# A nanobody against ribonuclease P protein, replacement by replacement

The target is the protein component of ribonuclease P from Bacteroidia, part of the enzyme that trims the 5′ ends of precursor tRNAs. The binding site spans a largely nonpolar stretch of strands, a neighbouring helix and loops rich in basic residues.

Target sequence: MKQRAFTFGKSEKLCSRKVIDKLFDRGEAFMAFPLRVQYLCDALPEDVQVQAMFSVSKRRFKRAVKRNLLKRRMREAYRLNKEPLLAVLKEKNKQAGIAFLFVSKEEMDYHSIEKAMKKAIQRLINEVQGL

Starting nanobody (VHH): QLQLQESGPGLVKPSETLSLTCTVSGGSVSNGAYYWSWIRQPPGKGLEWIGHIFSDVLPDYNPSLKNRVTISVDTSKNQFSLKLSSVTAADTAVYYCARDSFFGGEEDSRGQGTLVTVSS

Folding the sequences together gives this model.
């Protein structure tokens, strides 16, 4: 089955300070280098399976152009690969907040980021299935 | 309120390993929003960044020290630690632990510091 559009709309963006604070206080984490993935299965303020955020350290990447490029690569990789994770969450009647943090000291290309995103998403699927 | 407290021996013999622990209260060392850092100030000199650990997994070190430095986390005790091997008199300094925000990039808290003297 082919999807013509893989969207990532405003309701899927993790922006709520309350949700973000709880995510980092109570969430679980794993590494799929160069991504550190923080997640928490909990109710979200929108009717979506996942709210996601993408972050790059200002300490390691001082130029906004570089940070925005890396965020766009992570967001695009997530957008194109998220659907199996959304499906498992829907079947389990669960929602999740997820933060993808870029933790490499070096800029990385889209292909490398997408490989890591695919591994991250599979790990998330496995964690959700064990619920 | 976050509190950071350095502990460890104040005197270390040359060629041995300097070992310090930072005990964190009012926060978690595994929180992915923060780096946990060690810095030092030799007598009469400026602050020198030693390294940090991101959450409990990814250390990053000052290139001038990297061959001698290990930073690690003990999540069960909510502590992070510094080991600096093969010390010399040049490693005598006040050592501080600190918390830095991943998102903001600046230090937002620092311990009181502990003097470590390297001497026979």
């Amino acid at each position: 089955m082919k999807q013509r559009a893989f969207t990532f709309g405003k309701s899927e963006k993790l922006c709520s300070r309350k949700v973000i604070d709880k995510l980092f206080d109570r969430g679980e984490a794993f590494m799929a280098f160069p991504l550190r993935v923080q997640y928490l299965c909990d109710a979200l303020p929108e009717d979506v399976q996942v709210q996601a955020m993408f972050s790059v350290s200002k300490r390691r990447f001082k130029r906004a152009v570089k940070r925005n490029l890396l965020k766009r690569r992570m967001r695009e990789a997530y957008r194109l690969n998220k659907e199996p994770l959304l499906a498992v969450l829907k079947e389990k009647n669960k929602q999740a907040g997820i933060a993808f943090l870029f933790v490499s000291k070096e800029e990385m290309d889209y292909h490398s980021i997408e490989k890591a995103m695919k591994k991250a998403i599979q790990r998330l699927i496995n964690e959700v299935q064990g619920l | 309120q976050l509190q950071l407290q350095e502990s460890g021996p104040g005197l270390v013999k040359p060629s041995e390993t300097l070992s310090l622990t930072c005990t964190v209260s009012g926060g978690s060392v595994s929180n992915g929003a923060y780096y946990w850092s060690w810095i030092r100030q030799p007598p009469g000199k400026g602050l020198e960044w030693i390294g940090h650990i991101f959450s409990d997994v990814l250390p990053d070190y000052n290139p001038s020290l990297k061959n001698r430095v290990t930073i690690s986390v003990d999540t069960s005790k909510n502590q992070f630690s510094l080991k600096l091997s093969s010390v010399t008199a040049a490693d005598t300094a006040v050592y501080y632990c600190a918390r830095d925000s991943f998102f903001g990039g600046e230090e937002d808290s620092r311990g009181q510091g502990t003097l470590v003297t390297v001497s026979s």

Numbering is sequential along each chain and follows no antibody scheme. All structures and binding outcomes here are computed predictions, not measurements.

The target's Phe24, Ala29, Phe30, Met31, Met53, Leu101 and Val103 supply nonpolar surface, while its Arg36, Lys58, Arg59, Arg60 and Lys105 supply positive charge. At the start, the binder's CDR1 loop meets target Phe24 and Ser57, and CDR2 lies over Arg36 and Val103. CDR3 sets two rings, binder Phe102 and Phe103, against the strands.

## p.Leu58Pro

Binder Leu58, in CDR2, rests against target Val103. Computed against the starting design, p.Leu58Pro is positive for binding, and the variant becomes the running best. Proline only grazes target Arg60, but binder Val57 takes over the Val103 contact. Proline restricts the backbone, so it may help by positioning its neighbour.

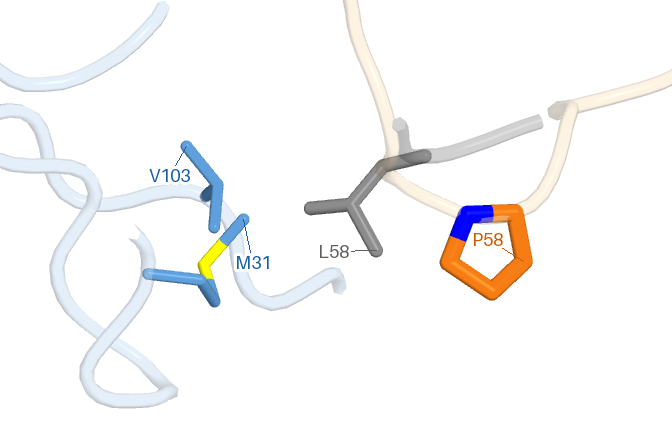
The p.Leu58Pro replacement near target Met31 and Val103, with the old side chain gray, the new one orange and target residues blue. Here and below, any dashes link polar atoms that lie close in one sampled model; the description keeps to bonds found in a majority of the models.

## p.Gly32Tyr

Binder Gly32, in CDR1, lightly brushes target Phe24, Arg36, Gln38 and Leu101. The replacement is predicted to render the binder far less potent at binding the target, so glycine stays. The variant cannot be placed reliably, leaving no new contacts to interpret. Possibly the ring has no room, or the loop needs glycine's backbone freedom.

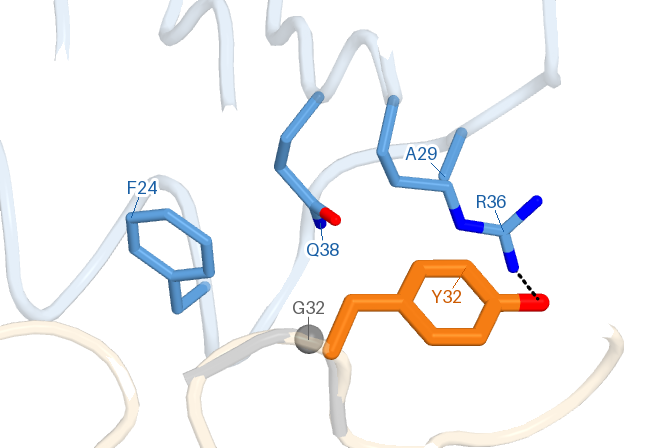
The p.Gly32Tyr replacement with target Phe24, Ala29, Arg36 and Gln38.

## p.Asp56Leu

Binder Asp56, in CDR2, forms a salt bridge with target Arg36. Replacing it with leucine is a large predicted gain for binding and is carried forward. Leucine lies against target Ala29, Phe30 and Arg36, while binder Ser55 trades its packing against Arg36 for a backbone hydrogen bond. Covering this nonpolar patch is probably worth more than the salt bridge, whose partners must shed water to pair.

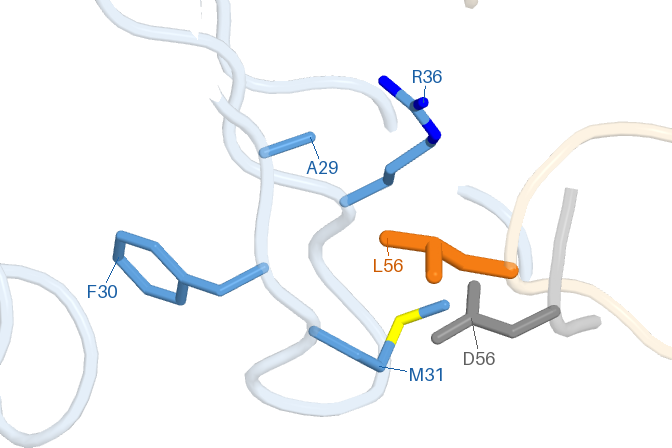
The p.Asp56Leu replacement with target Ala29, Phe30, Met31 and Arg36.

## p.Tyr35Phe

Binder Tyr35, in CDR1, hydrogen-bonds to target Ser57. Judged against the running best, the p.Tyr35Phe variant's modelled hold is neither firmer nor looser, and tyrosine stays. Phenylalanine lacks the hydroxyl but still touches Ser57, suggesting that the hydrogen bond adds little overall.

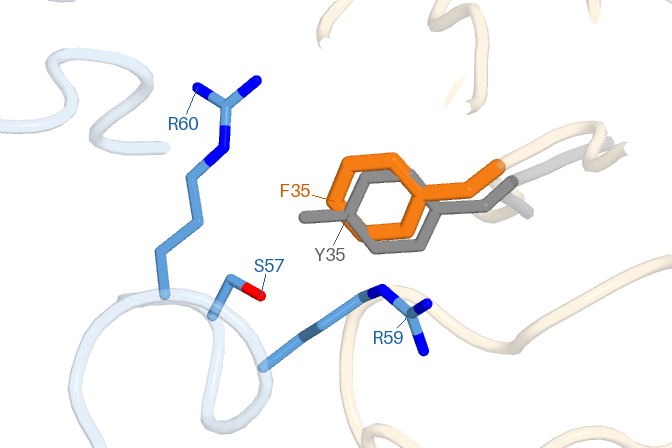
The p.Tyr35Phe replacement with target Ser57, Arg59 and Arg60.

## p.Ser55Glu/p.Leu56Trp

In CDR2, binder Ser55 hydrogen-bonds to target Arg36, and binder Leu56 covers target Ala29, Phe30 and Arg36. The prediction for this pair is impaired binding, and neither replacement is kept. Glutamate makes a salt bridge with Arg36, tryptophan adds target Met31 to leucine's contacts, and binder His52 meets target Arg59. The loss of serine's hydrogen bonds or the bulk of tryptophan could outweigh these additions, but the variant cannot separate the two.

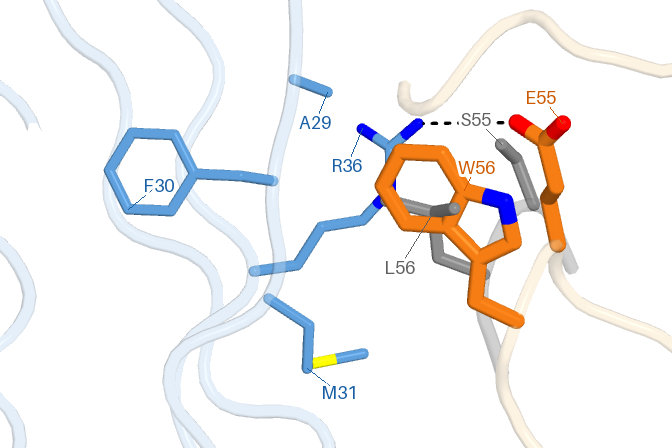
The p.Ser55Glu/p.Leu56Trp replacements with target Ala29, Phe30, Met31 and Arg36.

## p.Phe103Tyr

Binder Phe103, in CDR3, nestles among target Phe24, Met53, Ser55 and Leu101. Computed against the running best, p.Phe103Tyr is strongly negative for binding and is dropped. Tyrosine keeps only the Met53 contact. Its hydroxyl is probably hard to accommodate in such nonpolar surroundings.

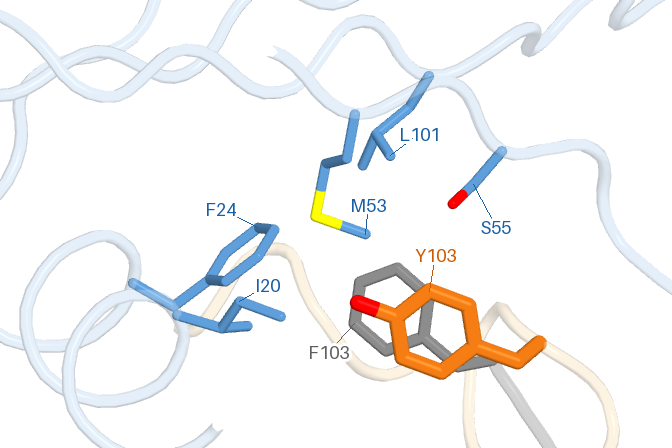
The p.Phe103Tyr replacement with target Ile20, Phe24, Met53, Ser55 and Leu101.

## p.Leu56Gly

Binder Leu56 sits on target Ala29, Phe30 and Arg36. Glycine here renders the binder much less potent in the prediction, so leucine remains. Glycine merely skims target Met31, and a new contact between binder His52 and target Arg59 does not compensate. Removing the side chain likely uncovers the patch and may loosen the loop.

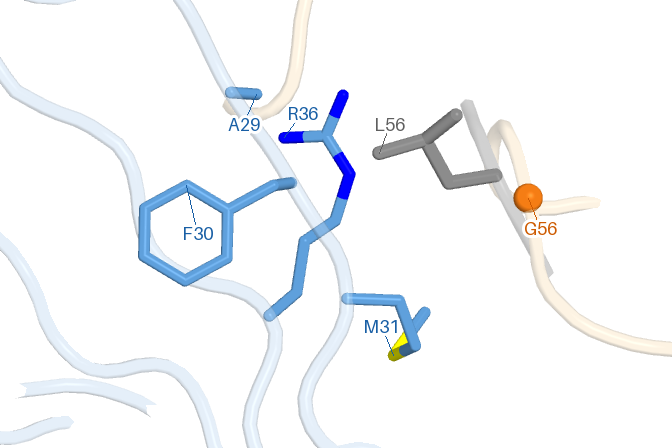
The p.Leu56Gly replacement with target Ala29, Phe30, Met31 and Arg36.

## p.Leu56Phe

The same binder leucine, touching target Ala29, Phe30 and Arg36, now becomes phenylalanine. This is a large computed loss for binding and is not kept. The ring reaches Ala29 and Arg36 but misses Phe30. Binder Ser55 also loses a hydrogen bond to Arg36, although binder Gly105 gains a backbone one to target Arg59. Shape seems to matter as well as hydrophobicity, with branched leucine fitting better than a flat ring.

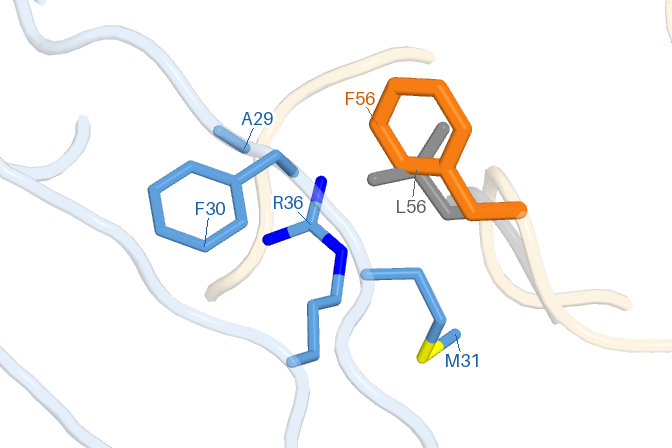
The p.Leu56Phe replacement with target Ala29, Phe30, Met31 and Arg36.

## p.Phe54Gln/p.Asp100Ser

Binder Phe54, in CDR2, leans on target Arg36 and Val103, while binder Asp100, in CDR3, lies against target Arg59 and forms a salt bridge with it. The variant's predicted hold is firmer than that of the running best, and both replacements are carried forward.

Glutamine only brushes target Arg36, Leu101 and Val103, and serine has no stable target partner. Binder His52 gains contact with Arg59, while binder Leu56 loses contact with Arg36. These mostly reduced contacts do not explain the improvement, and neither replacement can be credited alone.

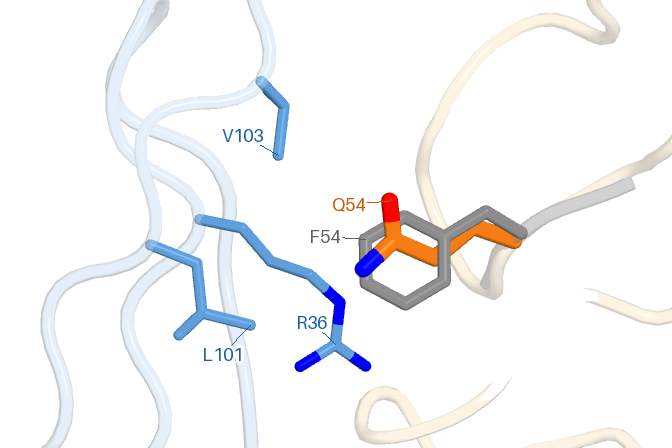
The p.Phe54Gln replacement with target Arg36, Leu101 and Val103.

## p.Phe103Tyr alongside binder Gln54 and Ser100

In the new running best, binder Phe103 still contacts target Phe24, Met53, Ser55 and Leu101. The modelled result for p.Phe103Tyr is severely impaired binding, so phenylalanine stays. Tyrosine loses only Leu101 this time, and binder His52 parts from target Arg59. Since most of the ring's contacts survive, the cost of burying a hydroxyl again seems plausible.

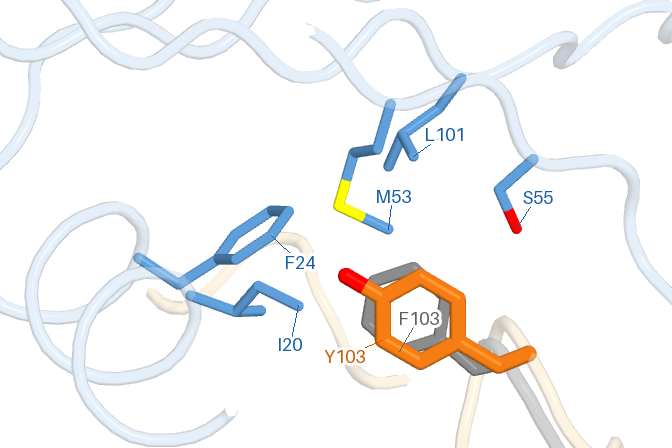
The p.Phe103Tyr replacement among target Ile20, Phe24, Met53, Ser55 and Leu101.

## p.His52Phe

Binder His52, in CDR2, rests on target Arg59. Computed against the running best, p.His52Phe is flat for binding, and histidine is retained. Phenylalanine touches both target Arg59 and Arg60, but extra contact with these flexible side chains apparently adds little.

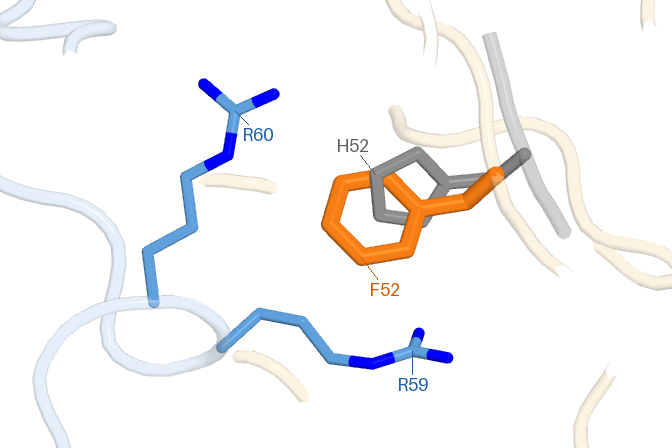
The p.His52Phe replacement with target Arg59 and Arg60.

## p.Tyr35Glu/p.Gly104Ser

Binder Tyr35 hydrogen-bonds to target Ser57, and binder Gly104, in CDR3, grazes target Lys58. Together, the replacements are predicted to leave the binder neither more nor less potent, and they are not adopted. Glutamate forms a salt bridge with target Arg59, while serine remains at the fringe of Lys58. One polar interaction may simply be standing in for another.

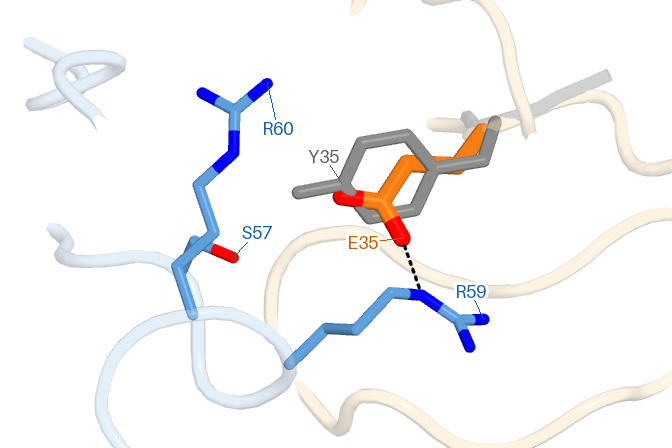
The p.Tyr35Glu replacement with target Ser57, Arg59 and Arg60.

## p.Asn31Met

Binder Asn31, in CDR1, lies against Phe24 on the target's helix. Methionine here is a large predicted loss for binding and is discarded. It also lies against Phe24, so the contacts do not explain the result. Asparagine's shorter, polar side chain may better suit the loop's shape.

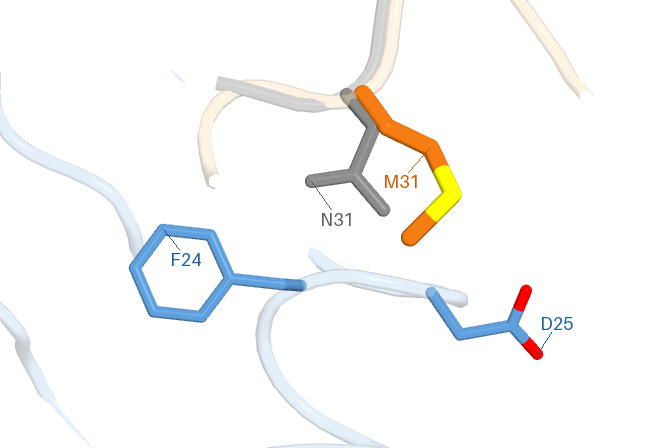
The p.Asn31Met replacement with target Phe24 and Asp25.

## p.His52Gln/p.Phe103His

Binder His52 touches target Arg59, and binder Phe103 sits among target Phe24, Met53, Ser55 and Leu101. The variant's computed hold is looser than that of the running best, which stands. Glutamine hydrogen-bonds to Arg59, the new histidine hydrogen-bonds to target Ser55, and binder Tyr35 settles against target Ser57. Lost nonpolar packing at position 103 is a plausible cause, though neither replacement is tested alone.

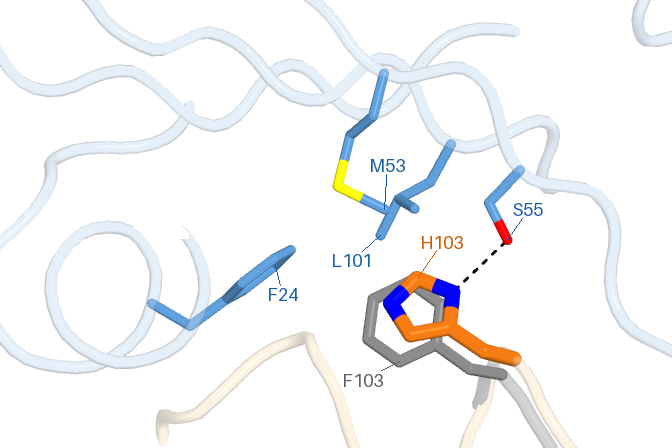
The p.Phe103His replacement with target Phe24, Met53, Ser55 and Leu101.

## p.Val57Glu

Binder Val57, in CDR2, contacts target Val103. Modelling p.Val57Glu gives greatly impaired binding, so valine stays. Glutamate still touches Val103 and adds a salt bridge with target Arg60, but binder Ser55 loses its backbone hydrogen bond to target Arg36. A charge beside nonpolar surface may be costly, and reaching Arg60 may distort the loop.

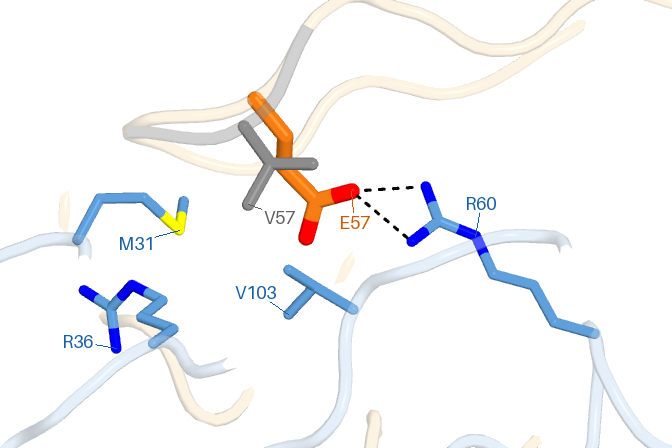
The p.Val57Glu replacement with target Met31, Arg36, Arg60 and Val103.

## p.Asn31Ser

Binder Asn31, resting on target Phe24, here becomes serine. Computed against the running best, the replacement is negative for binding and is not kept. Serine scarcely reaches Phe24, which suggests that it is too short despite being polar like asparagine.

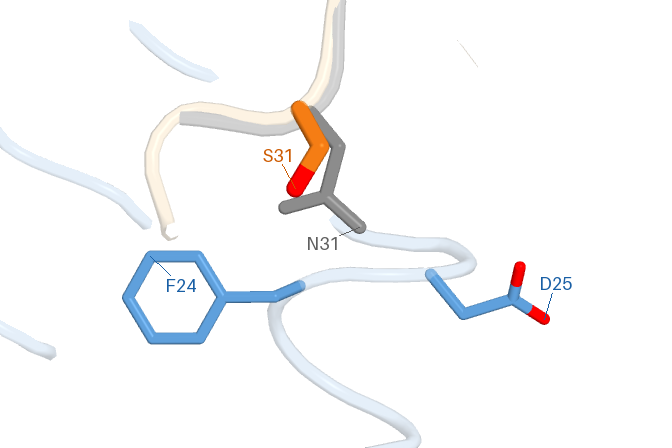
The p.Asn31Ser replacement with target Phe24 and Asp25.

## The design with p.Phe54Gln/p.Asp56Leu/p.Leu58Pro/p.Asp100Ser

The best design overall carries these four replacements. It is predicted to bind far better than the start, and its interface is modelled with confidence.

Final sequence: QLQLQESGPGLVKPSETLSLTCTVSGGSVSNGAYYWSWIRQPPGKGLEWIGHIQSLVPPDYNPSLKNRVTISVDTSKNQFSLKLSSVTAADTAVYYCARSSFFGGEEDSRGQGTLVTVSS

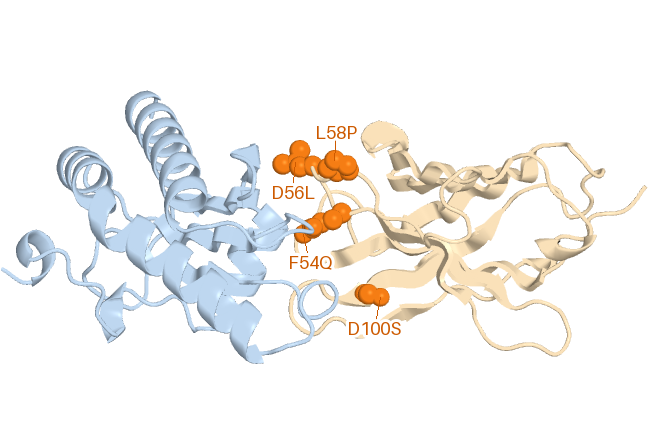
The whole final complex, with the target pale blue, the binder pale orange and side chains that differ from the start as orange spheres.

## What this target wants from a binder

The predictions favor well-fitted nonpolar side chains on the target's strands. Binder position 103 does best with phenylalanine against target Phe24, Met53, Ser55 and Leu101. Binder position 56 prefers leucine over target Ala29 and Phe30, and position 57 prefers valine to glutamate beside target Val103. Binder Ala33 and Phe102 add packing, and binder Asp60 pairs with target Lys105, but these three are untested.

Around this core, the favored binder keeps Asn31 against target Phe24, glycine at 32, proline at 58 and its own Ser55 hydrogen-bonded to target Arg36. Binder Gln54 and Ser100 are supported only as a pair. Binder positions 35 and 52 are more tolerant, each accepting phenylalanine without predicted gain or loss.

The predictions argue against tyrosine at binder positions 32 and 103, methionine or serine at 31, and aspartate, glycine or phenylalanine at 56. They also discourage adding acidic residues merely because the site is basic: no variant that introduces a salt bridge improves predicted binding.